# Fitting a minibinder to a Vibrio HEPN domain protein

The target is a RiboL-PSP-HEPN domain-containing protein from Vibrio, possibly just one domain of it. Its binding site is mostly helical, with a hydrophobic patch bordered by charged and polar side chains.

Target sequence: MSVAHSSFLNALTALQARLEIHPNESDRILVSALVAWDCYVKALAKELLVEKYAEVLTTDLGSVMETRLNNDLACYDFYDSETVRILFKNYFSVDITQHWSIVGCKDALEACQKLDRYQSERYQVEHSSESNVTPLHAFTDNPLCMLLLIVNLGKATQEFAERCR

Starting minibinder, 69 residues: MSKKEKKNKESPLEIHSLVYDFFSLPNKTKKSIKKLKKEKEKVLKKMDPPLRKKYKKQLKKFFKAVEKN

The binder's first and third helices cover target Tyr53, Leu61, Val64 and Met65, while the loop after its first helix reaches target Arg68 and Asn90. All structures and binding effects here are computed, not measured.

Each variant mutates the reference, the best binder so far. Residues belong to the binder unless marked as the target's.

## Variant 1

Problem: Loop residue Ser24 hydrogen-bonds to target Arg68, while Lys28, Lys61 and Val66 rest against target Asn90, Glu55 and Tyr53, respectively. Would p.Ser24Lys + p.Lys28Leu + p.Lys61Thr + p.Val66Ile be worth keeping?

Solution: No, predicted binding declines sharply, and no reliable bound arrangement emerges. Lys24 may repel target Arg68, but the four mutations cannot be separated here.

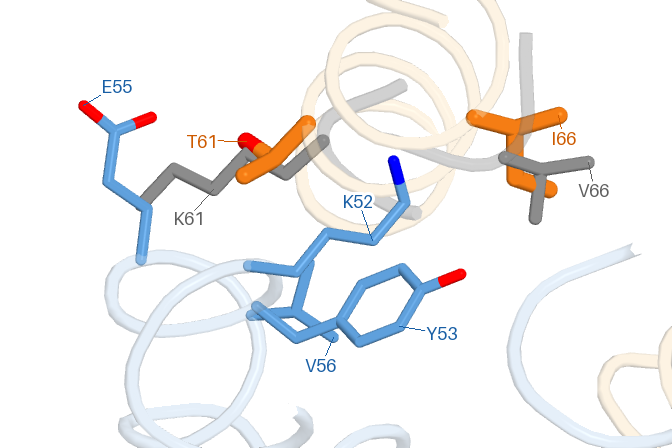
The mutations p.Lys61Thr + p.Val66Ile near target Lys52, Tyr53, Glu55 and Val56, with old side chains gray, new ones orange and target residues blue. The close-ups each come from a single predicted structure, whose polar contacts are dashed; the text goes by what most predictions agree on, which may be fewer bonds.

## Variant 2

Problem: Lys28, in the loop, lies against target Asn90. Is binding better after p.Lys28Met, or not?

Solution: It is predicted to be worse, and the binder's placement is uncertain. Methionine has similar length but no charged tip, which suggests that this polar edge prefers a polar partner.

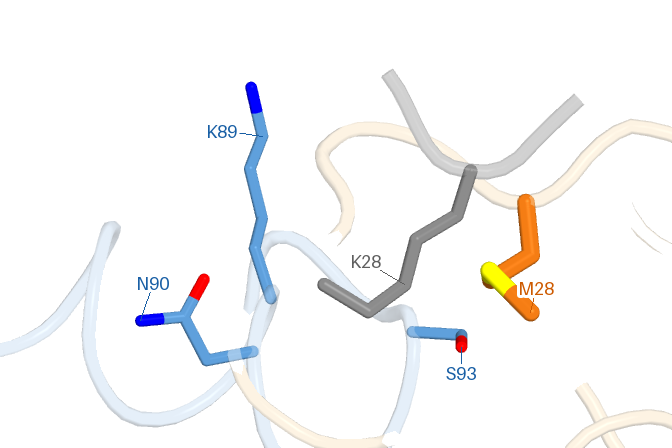
The mutation p.Lys28Met, overlaid on the reference pose, near target Lys89, Asn90 and Ser93.

## Variant 3

Problem: In the first helix, His16 touches target Val64 and Tyr20 touches target Arg68. In the third, Lys54 forms a salt bridge with target Asp60, and Phe62 covers target Tyr53, Leu61 and Met65. True or false: p.His16Met + p.Tyr20Phe + p.Lys54Arg + p.Phe62Glu would boost affinity.

Solution: False; predicted affinity falls steeply, leaving no trustworthy complex. Burying a charge is costly, so Glu62 on the hydrophobic patch is a plausible, unproven cause.

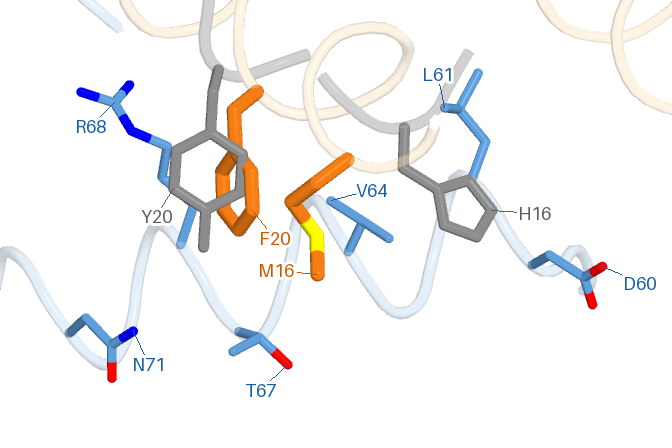
The mutations p.His16Met + p.Tyr20Phe, overlaid on the reference pose, near target Asp60, Val64, Arg68 and Asn71.

## Variant 4

Problem: His16 meets target Val64, Lys61 meets target Glu55, and Lys68 grazes target Lys52. Ser32, in the second helix, has no lasting target contact. Could p.His16Lys + p.Ser32Glu + p.Lys61Leu + p.Lys68Arg cost the binder some grip?

Solution: Yes, the modelled grip loosens, and the new contacts are unclear. Adding a charge beside nonpolar target Val64 might hurt, as might removing one beside acidic target Glu55.

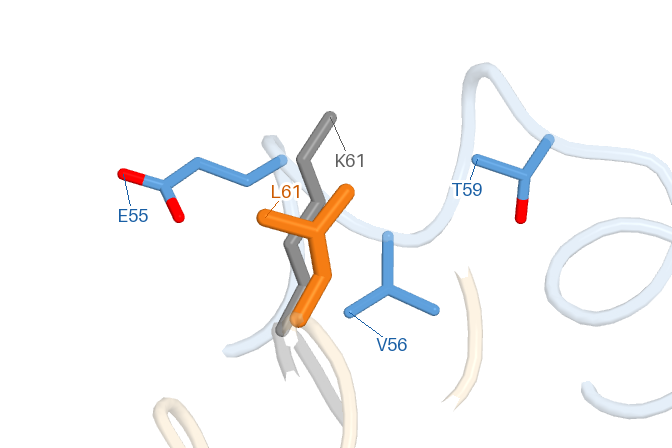
The mutation p.Lys61Leu near target Glu55, Val56 and Thr59.

## Variant 5

Problem: Val19 touches target Leu61 and Val64, Phe23 sits against target Met65, Arg68 and Tyr91, and Lys54 pairs with target Asp60. Ala65 touches target Tyr53 and makes a backbone hydrogen bond to target Lys52. Does p.Val19Met + p.Phe23Val + p.Lys54Leu + p.Ala65Leu make a better binder?

Solution: No, it is predicted to make a far worse one, with no dependable placement. Larger side chains at positions 19 and 65 may crowd the interface, though no mutation is isolated.

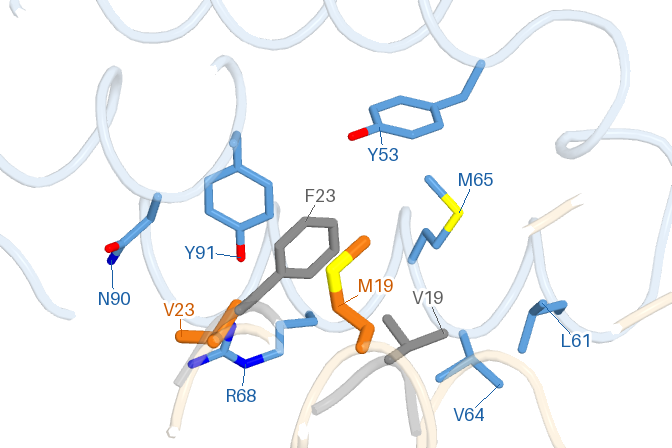
The mutations p.Val19Met + p.Phe23Val, overlaid on the reference pose, near target Leu61, Val64, Met65, Arg68 and Tyr91.

## Variant 6

Problem: Tyr20 leans on target Arg68, and Ala65 sits close to target Lys52 and Tyr53. If p.Tyr20Lys + p.Ala65Tyr were adopted, would it be worth keeping?

Solution: No, computed binding declines greatly, and the complex is unresolved. Lys20 would bring like charges together, while Tyr65 may be too bulky to fit. Either could explain the loss.

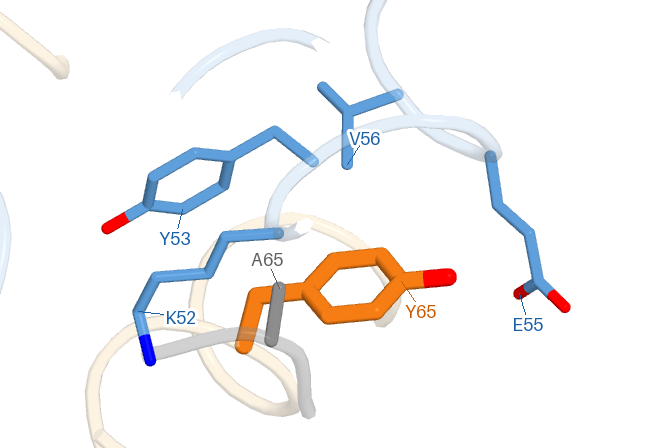
The mutation p.Ala65Tyr, overlaid on the reference pose, near target Lys52, Tyr53, Glu55 and Val56.

## Variant 7

Problem: Lys28 contacts target Asn90 from the loop. Is binding better after p.Lys28Leu alone, or not?

Solution: No, predicted binding is worse, and the binder has no settled position. Two hydrophobic replacements have now lost ground here, supporting the idea that lysine's polar end is useful.

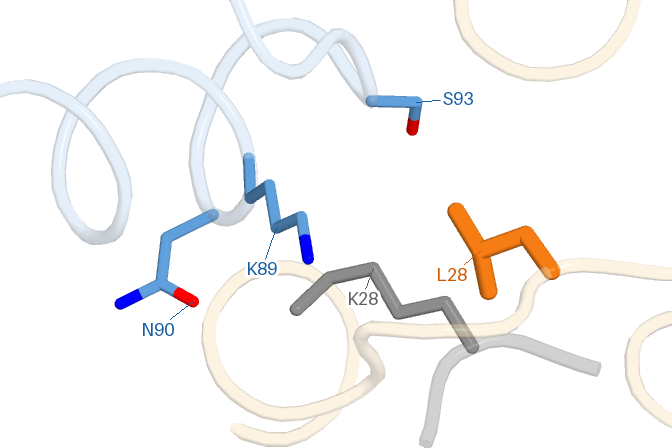
The mutation p.Lys28Leu near target Lys89, Asn90 and Ser93.

## Variant 8

Problem: Late in the third helix, Ala65 touches target Tyr53 and bonds through its backbone to target Lys52, which the binder's Lys68 only brushes. True or false: p.Ala65Gly + p.Lys68Arg would boost affinity.

Solution: True, predicted affinity rises greatly, and this becomes the reference. Gly65 keeps the backbone bond. The binder's new Arg68 lies against target Lys52 and hydrogen-bonds to the backbone of target Glu51 and Lys52. Elsewhere, Phe23 gains a backbone bond to target Asn90, Pro26 meets target Lys89, and Lys61 reaches target Val56.

Losing a methyl group may let the helix settle closer, while arginine's broad tip offers several hydrogen-bond donors to backbone oxygens. The credit belongs to the pair.

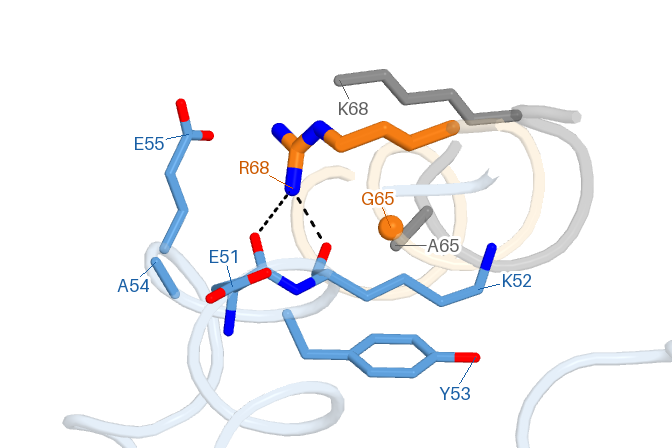
The mutations p.Ala65Gly + p.Lys68Arg near target Glu51, Lys52 and Tyr53.

## Variant 9

Problem: In the third helix, Gln58 touches target Thr59 and Leu61, hydrogen-bonding to the latter's backbone. Phe62 covers target Tyr53 and Met65. Could p.Gln58Met + p.Phe62Ala cost the binder some grip?

Solution: Yes, the predicted grip loosens severely, with no credible docking. Methionine cannot reproduce glutamine's hydrogen bond, and alanine probably leaves a cavity where the ring sits.

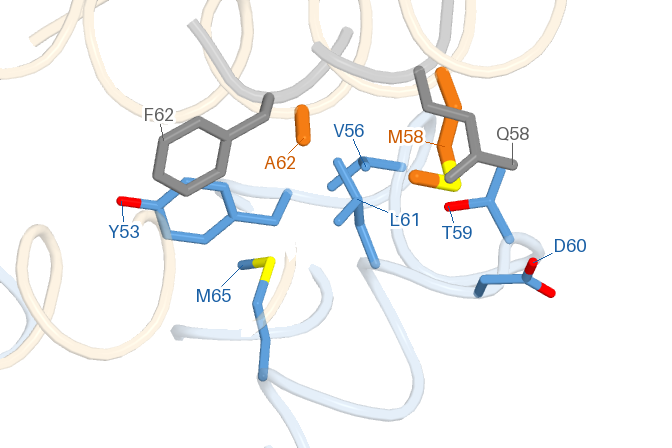
The mutations p.Gln58Met + p.Phe62Ala, overlaid on the reference pose, near target Tyr53, Thr59, Leu61 and Met65.

## Variant 10

Problem: Ile15 rests on target Leu61, while Asp21 and Phe22 skim target Arg68 and Tyr53, respectively. Lys61 lies along target Glu55 and Val56. Does p.Ile15His + p.Asp21Glu + p.Phe22His + p.Lys61Arg make a better binder?

Solution: No, a much worse one is predicted, without reliable contacts to explain why. Replacing two hydrophobic residues with histidines might disturb the first helix's packing.

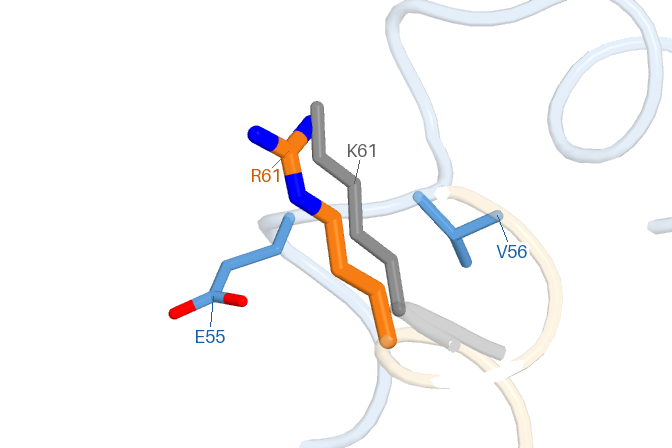
The mutation p.Lys61Arg, overlaid on the reference pose, near target Glu55 and Val56.

## Variant 11

Problem: Phe23 nestles among target Tyr53, Met65, Arg68 and Tyr91, and Lys61 touches target Glu55 and Val56. Val66 contacts target Tyr53 and bonds through its backbone to target Lys52. Glu10 has no regular target partner. Would p.Glu10Gln + p.Phe23Val + p.Lys61Leu + p.Val66Ala be worth keeping?

Solution: No, predicted binding declines. Gln10 stays uninvolved, and the binder's Leu61 keeps lysine's neighbours without its charge. Val23 touches target Arg68, Asn90 and Tyr91, but Ala66 scarcely reaches the target, and Tyr20 loses its contact with target Val64 and its backbone bond to target Arg68. Thinner coverage of target Tyr53 may contribute to the combined loss.

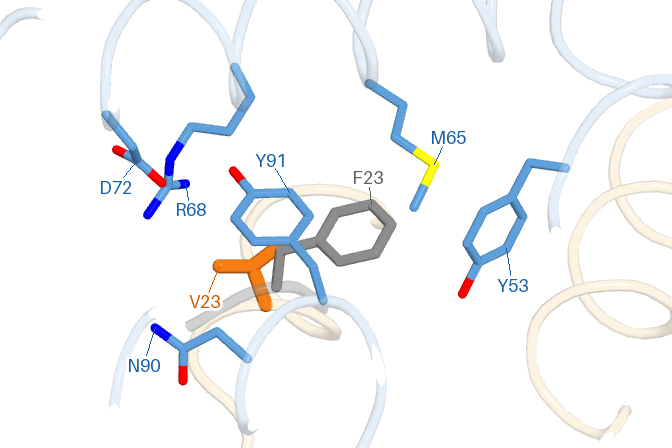
The mutation p.Phe23Val near target Tyr53, Met65, Arg68, Asn90 and Tyr91.

## Variant 12

Problem: Tyr20 lies across target Val64 and Arg68, with a backbone hydrogen bond to the latter. Is binding better after p.Tyr20Asp, or not?

Solution: It is predicted to be far worse. The binder adopts a different pose, in which Asp20 holds no lasting target contact. An acid near arginine might suggest a salt bridge, but the ring's broad packing surface apparently matters more.

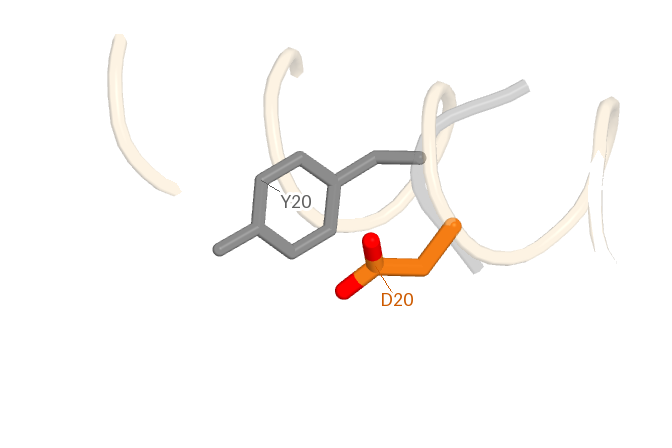
The mutation p.Tyr20Asp, with the old binder overlaid on the new pose and no target residue close enough to draw.

## Variant 13

Problem: His16 touches target Val64. In the loop, Ser24 hydrogen-bonds to target Arg68, Pro26 meets target Lys89, and Asn27 has no stable target partner. True or false: p.His16Lys + p.Ser24Gly + p.Pro26Gly + p.Asn27Asp would boost affinity.

Solution: False; computed affinity drops heavily, and no clear binding mode remains. Losing proline may slacken the loop. Lys16 also appears in a second losing combination, although neither isolates it.

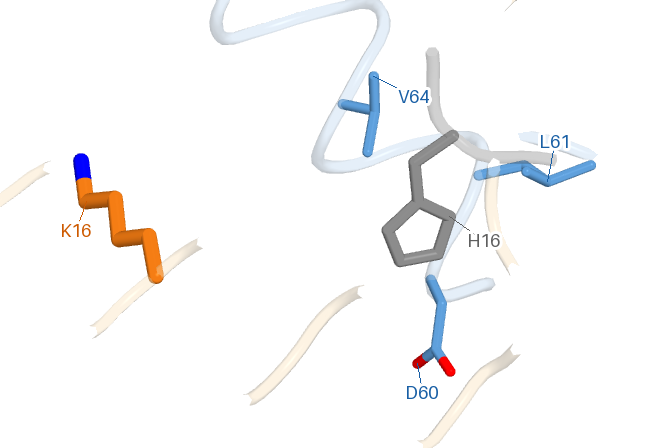
The mutation p.His16Lys, overlaid on the reference pose, near target Asp60, Leu61 and Val64.

## Variant 14

Problem: Val66, near the third helix's end, presses against target Tyr53 and makes a backbone bond to target Lys52. Could p.Val66Arg cost the binder some grip?

Solution: Yes, the modelled grip loosens drastically, and the binder cannot be placed reliably. A long, positive side chain probably fits poorly in this close contact near target Lys52 and Lys89.

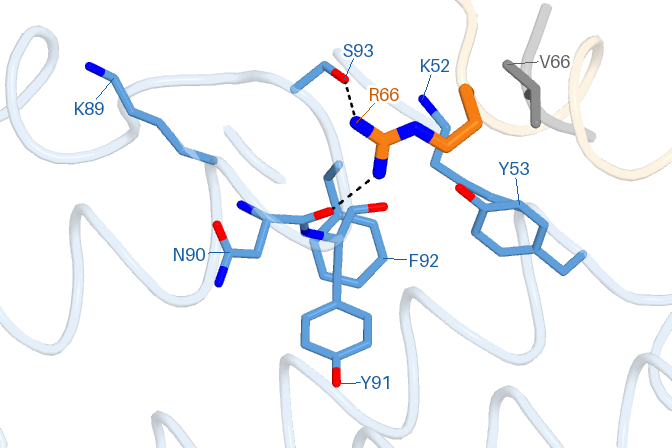
The mutation p.Val66Arg near target Lys52, Tyr53, Lys89 and Tyr91.

## Variant 15

Problem: Phe23 ends the first helix among target Tyr53, Met65, Arg68 and Tyr91, with a backbone bond to target Asn90. Does p.Phe23Val alone make a better binder?

Solution: Yes, it is predicted to, and it becomes the reference. Val23 keeps the same packing partners, and Ser24 now settles against target Arg68 and Tyr91. The bond to target Asn90 disappears, as do Pro26's contact with target Lys89 and Gln58's bond to target Leu61.

A compact hydrophobic residue may let the loop approach more closely. The losses in variants 5 and 11 therefore probably reflect the mutations accompanying it.

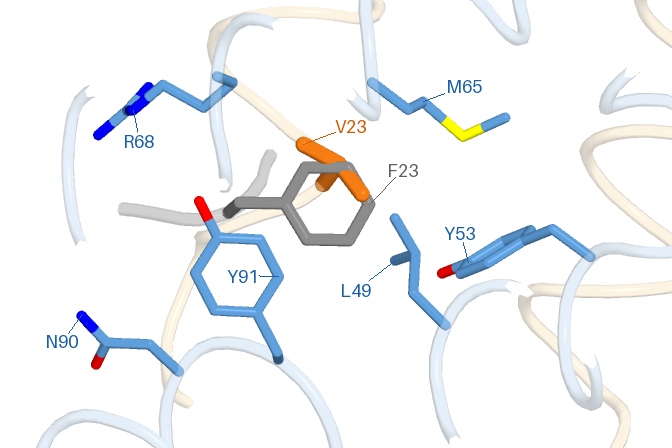
The mutation p.Phe23Val near target Leu49, Tyr53, Met65, Arg68 and Tyr91.

## Variant 16

Problem: Ser24 hydrogen-bonds to target Arg68 and touches target Tyr91. Leu25 grazes target Asn90, Lys54 now only brushes target Asp60, and Lys4 has no persistent target contact. If p.Lys4Gln + p.Ser24Gly + p.Leu25Ser + p.Lys54Tyr were adopted, would it be worth keeping?

Solution: Yes, predicted binding improves, making this the reference. Gly24 forms backbone hydrogen bonds to target Arg68 and Asn90, and Tyr54 hydrogen-bonds to target Asp60. Ser25 remains marginal and Gln4 uninvolved. His16 gains packing against target Asp60, and Asp21 a backbone bond to target Arg68.

Glycine may let the loop turn more favorably, and tyrosine may position a donor well for the acid, but their shares are unknown.

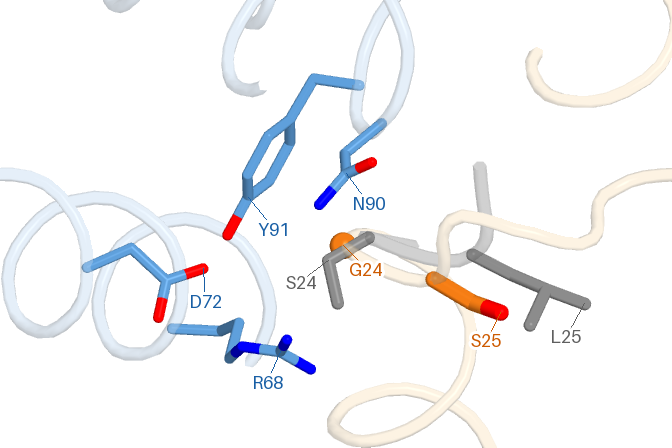
The mutations p.Ser24Gly + p.Leu25Ser near target Arg68, Asp72, Asn90 and Tyr91.

## Variant 17

Problem: Lys61, in the third helix, lies along target Glu55 and Val56. Is binding better after p.Lys61Tyr, or not?

Solution: Not better; predicted binding is about unchanged, so the reference stays. Tyr61 keeps both neighbours. Ile15 and Tyr54 gain packing against target Leu61 and Asp60, respectively, and Gln58 bonds to target Thr59. However, His16 and Tyr55 lose hydrogen bonds to target Asp60, so gains and losses plausibly cancel.

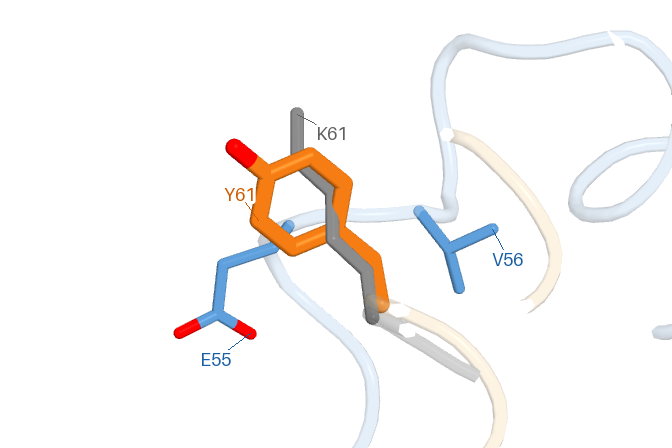
The mutation p.Lys61Tyr near target Glu55 and Val56.

## Variant 18

Problem: Val23 sits among target Tyr53, Met65, Arg68 and Tyr91, while Gly65 bonds through its backbone to target Lys52. True or false: p.Val23Thr + p.Gly65Gln would boost affinity.

Solution: False; predicted affinity plunges, and the bound geometry is uncertain. Threonine would put a hydroxyl in a largely nonpolar pocket, and glutamine may crowd a close approach. Either or both could be responsible.

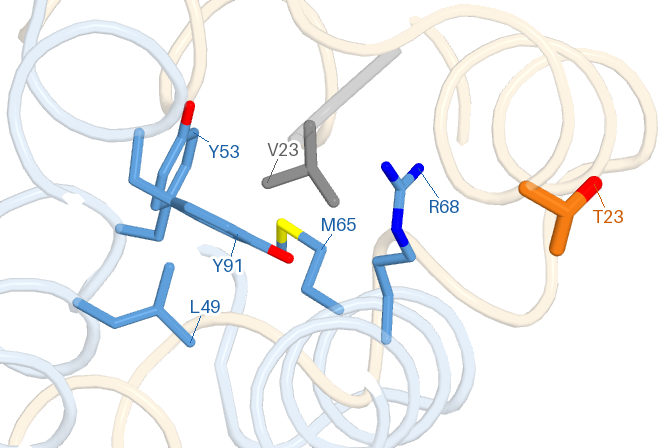
The mutation p.Val23Thr, overlaid on the reference pose, near target Tyr53, Met65, Arg68 and Tyr91.

## What the predictions favor

The best design is variant 16, carrying p.Lys4Gln + p.Phe23Val + p.Ser24Gly + p.Leu25Ser + p.Lys54Tyr + p.Ala65Gly + p.Lys68Arg. Its predicted binding is far better than the starting design's, and its interface is modelled with confidence.

Final sequence: MSKQEKKNKESPLEIHSLVYDFVGSPNKTKKSIKKLKKEKEKVLKKMDPPLRKYYKKQLKKFFKGVERN

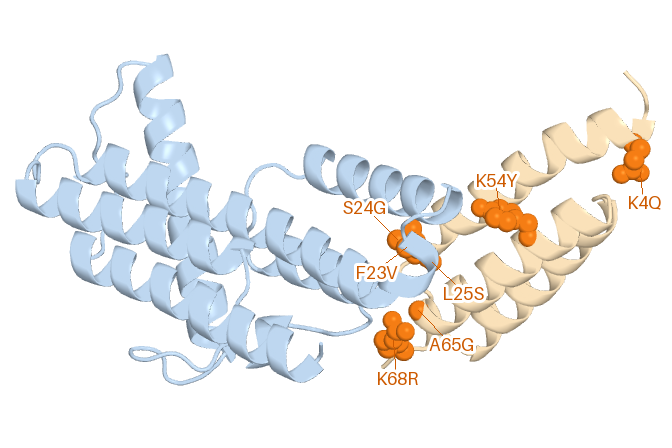
The whole final complex, with the target pale blue, the binder pale orange and side chains that differ from the start as orange spheres.

The predictions favor a closely fitted hydrophobic centre. Val19, Val23, Phe62 and Val66 together cover target Tyr53, Leu61 and Met65, while aromatic Tyr20 spans target Val64 and Arg68. At position 23, valine does better than phenylalanine.

Around that centre, they favor hydrogen-bond partners: His16, Tyr54 and Tyr55 for target Asp60, Lys28 for the backbone of target Asn90, and the binder's Arg68 for the backbone of target Glu51 and Lys52. Glycine appears to suit the close approaches at positions 24 and 65, though each arrives with other mutations. Position 61 accepts lysine or tyrosine.

They disfavor aspartate at position 20, arginine at 66 and hydrophobic replacements at 28. Less certainly, because the evidence comes from combinations, they also argue against lysine at 16, a polar residue at 23, loss of the ring at 62 and bulk at 65.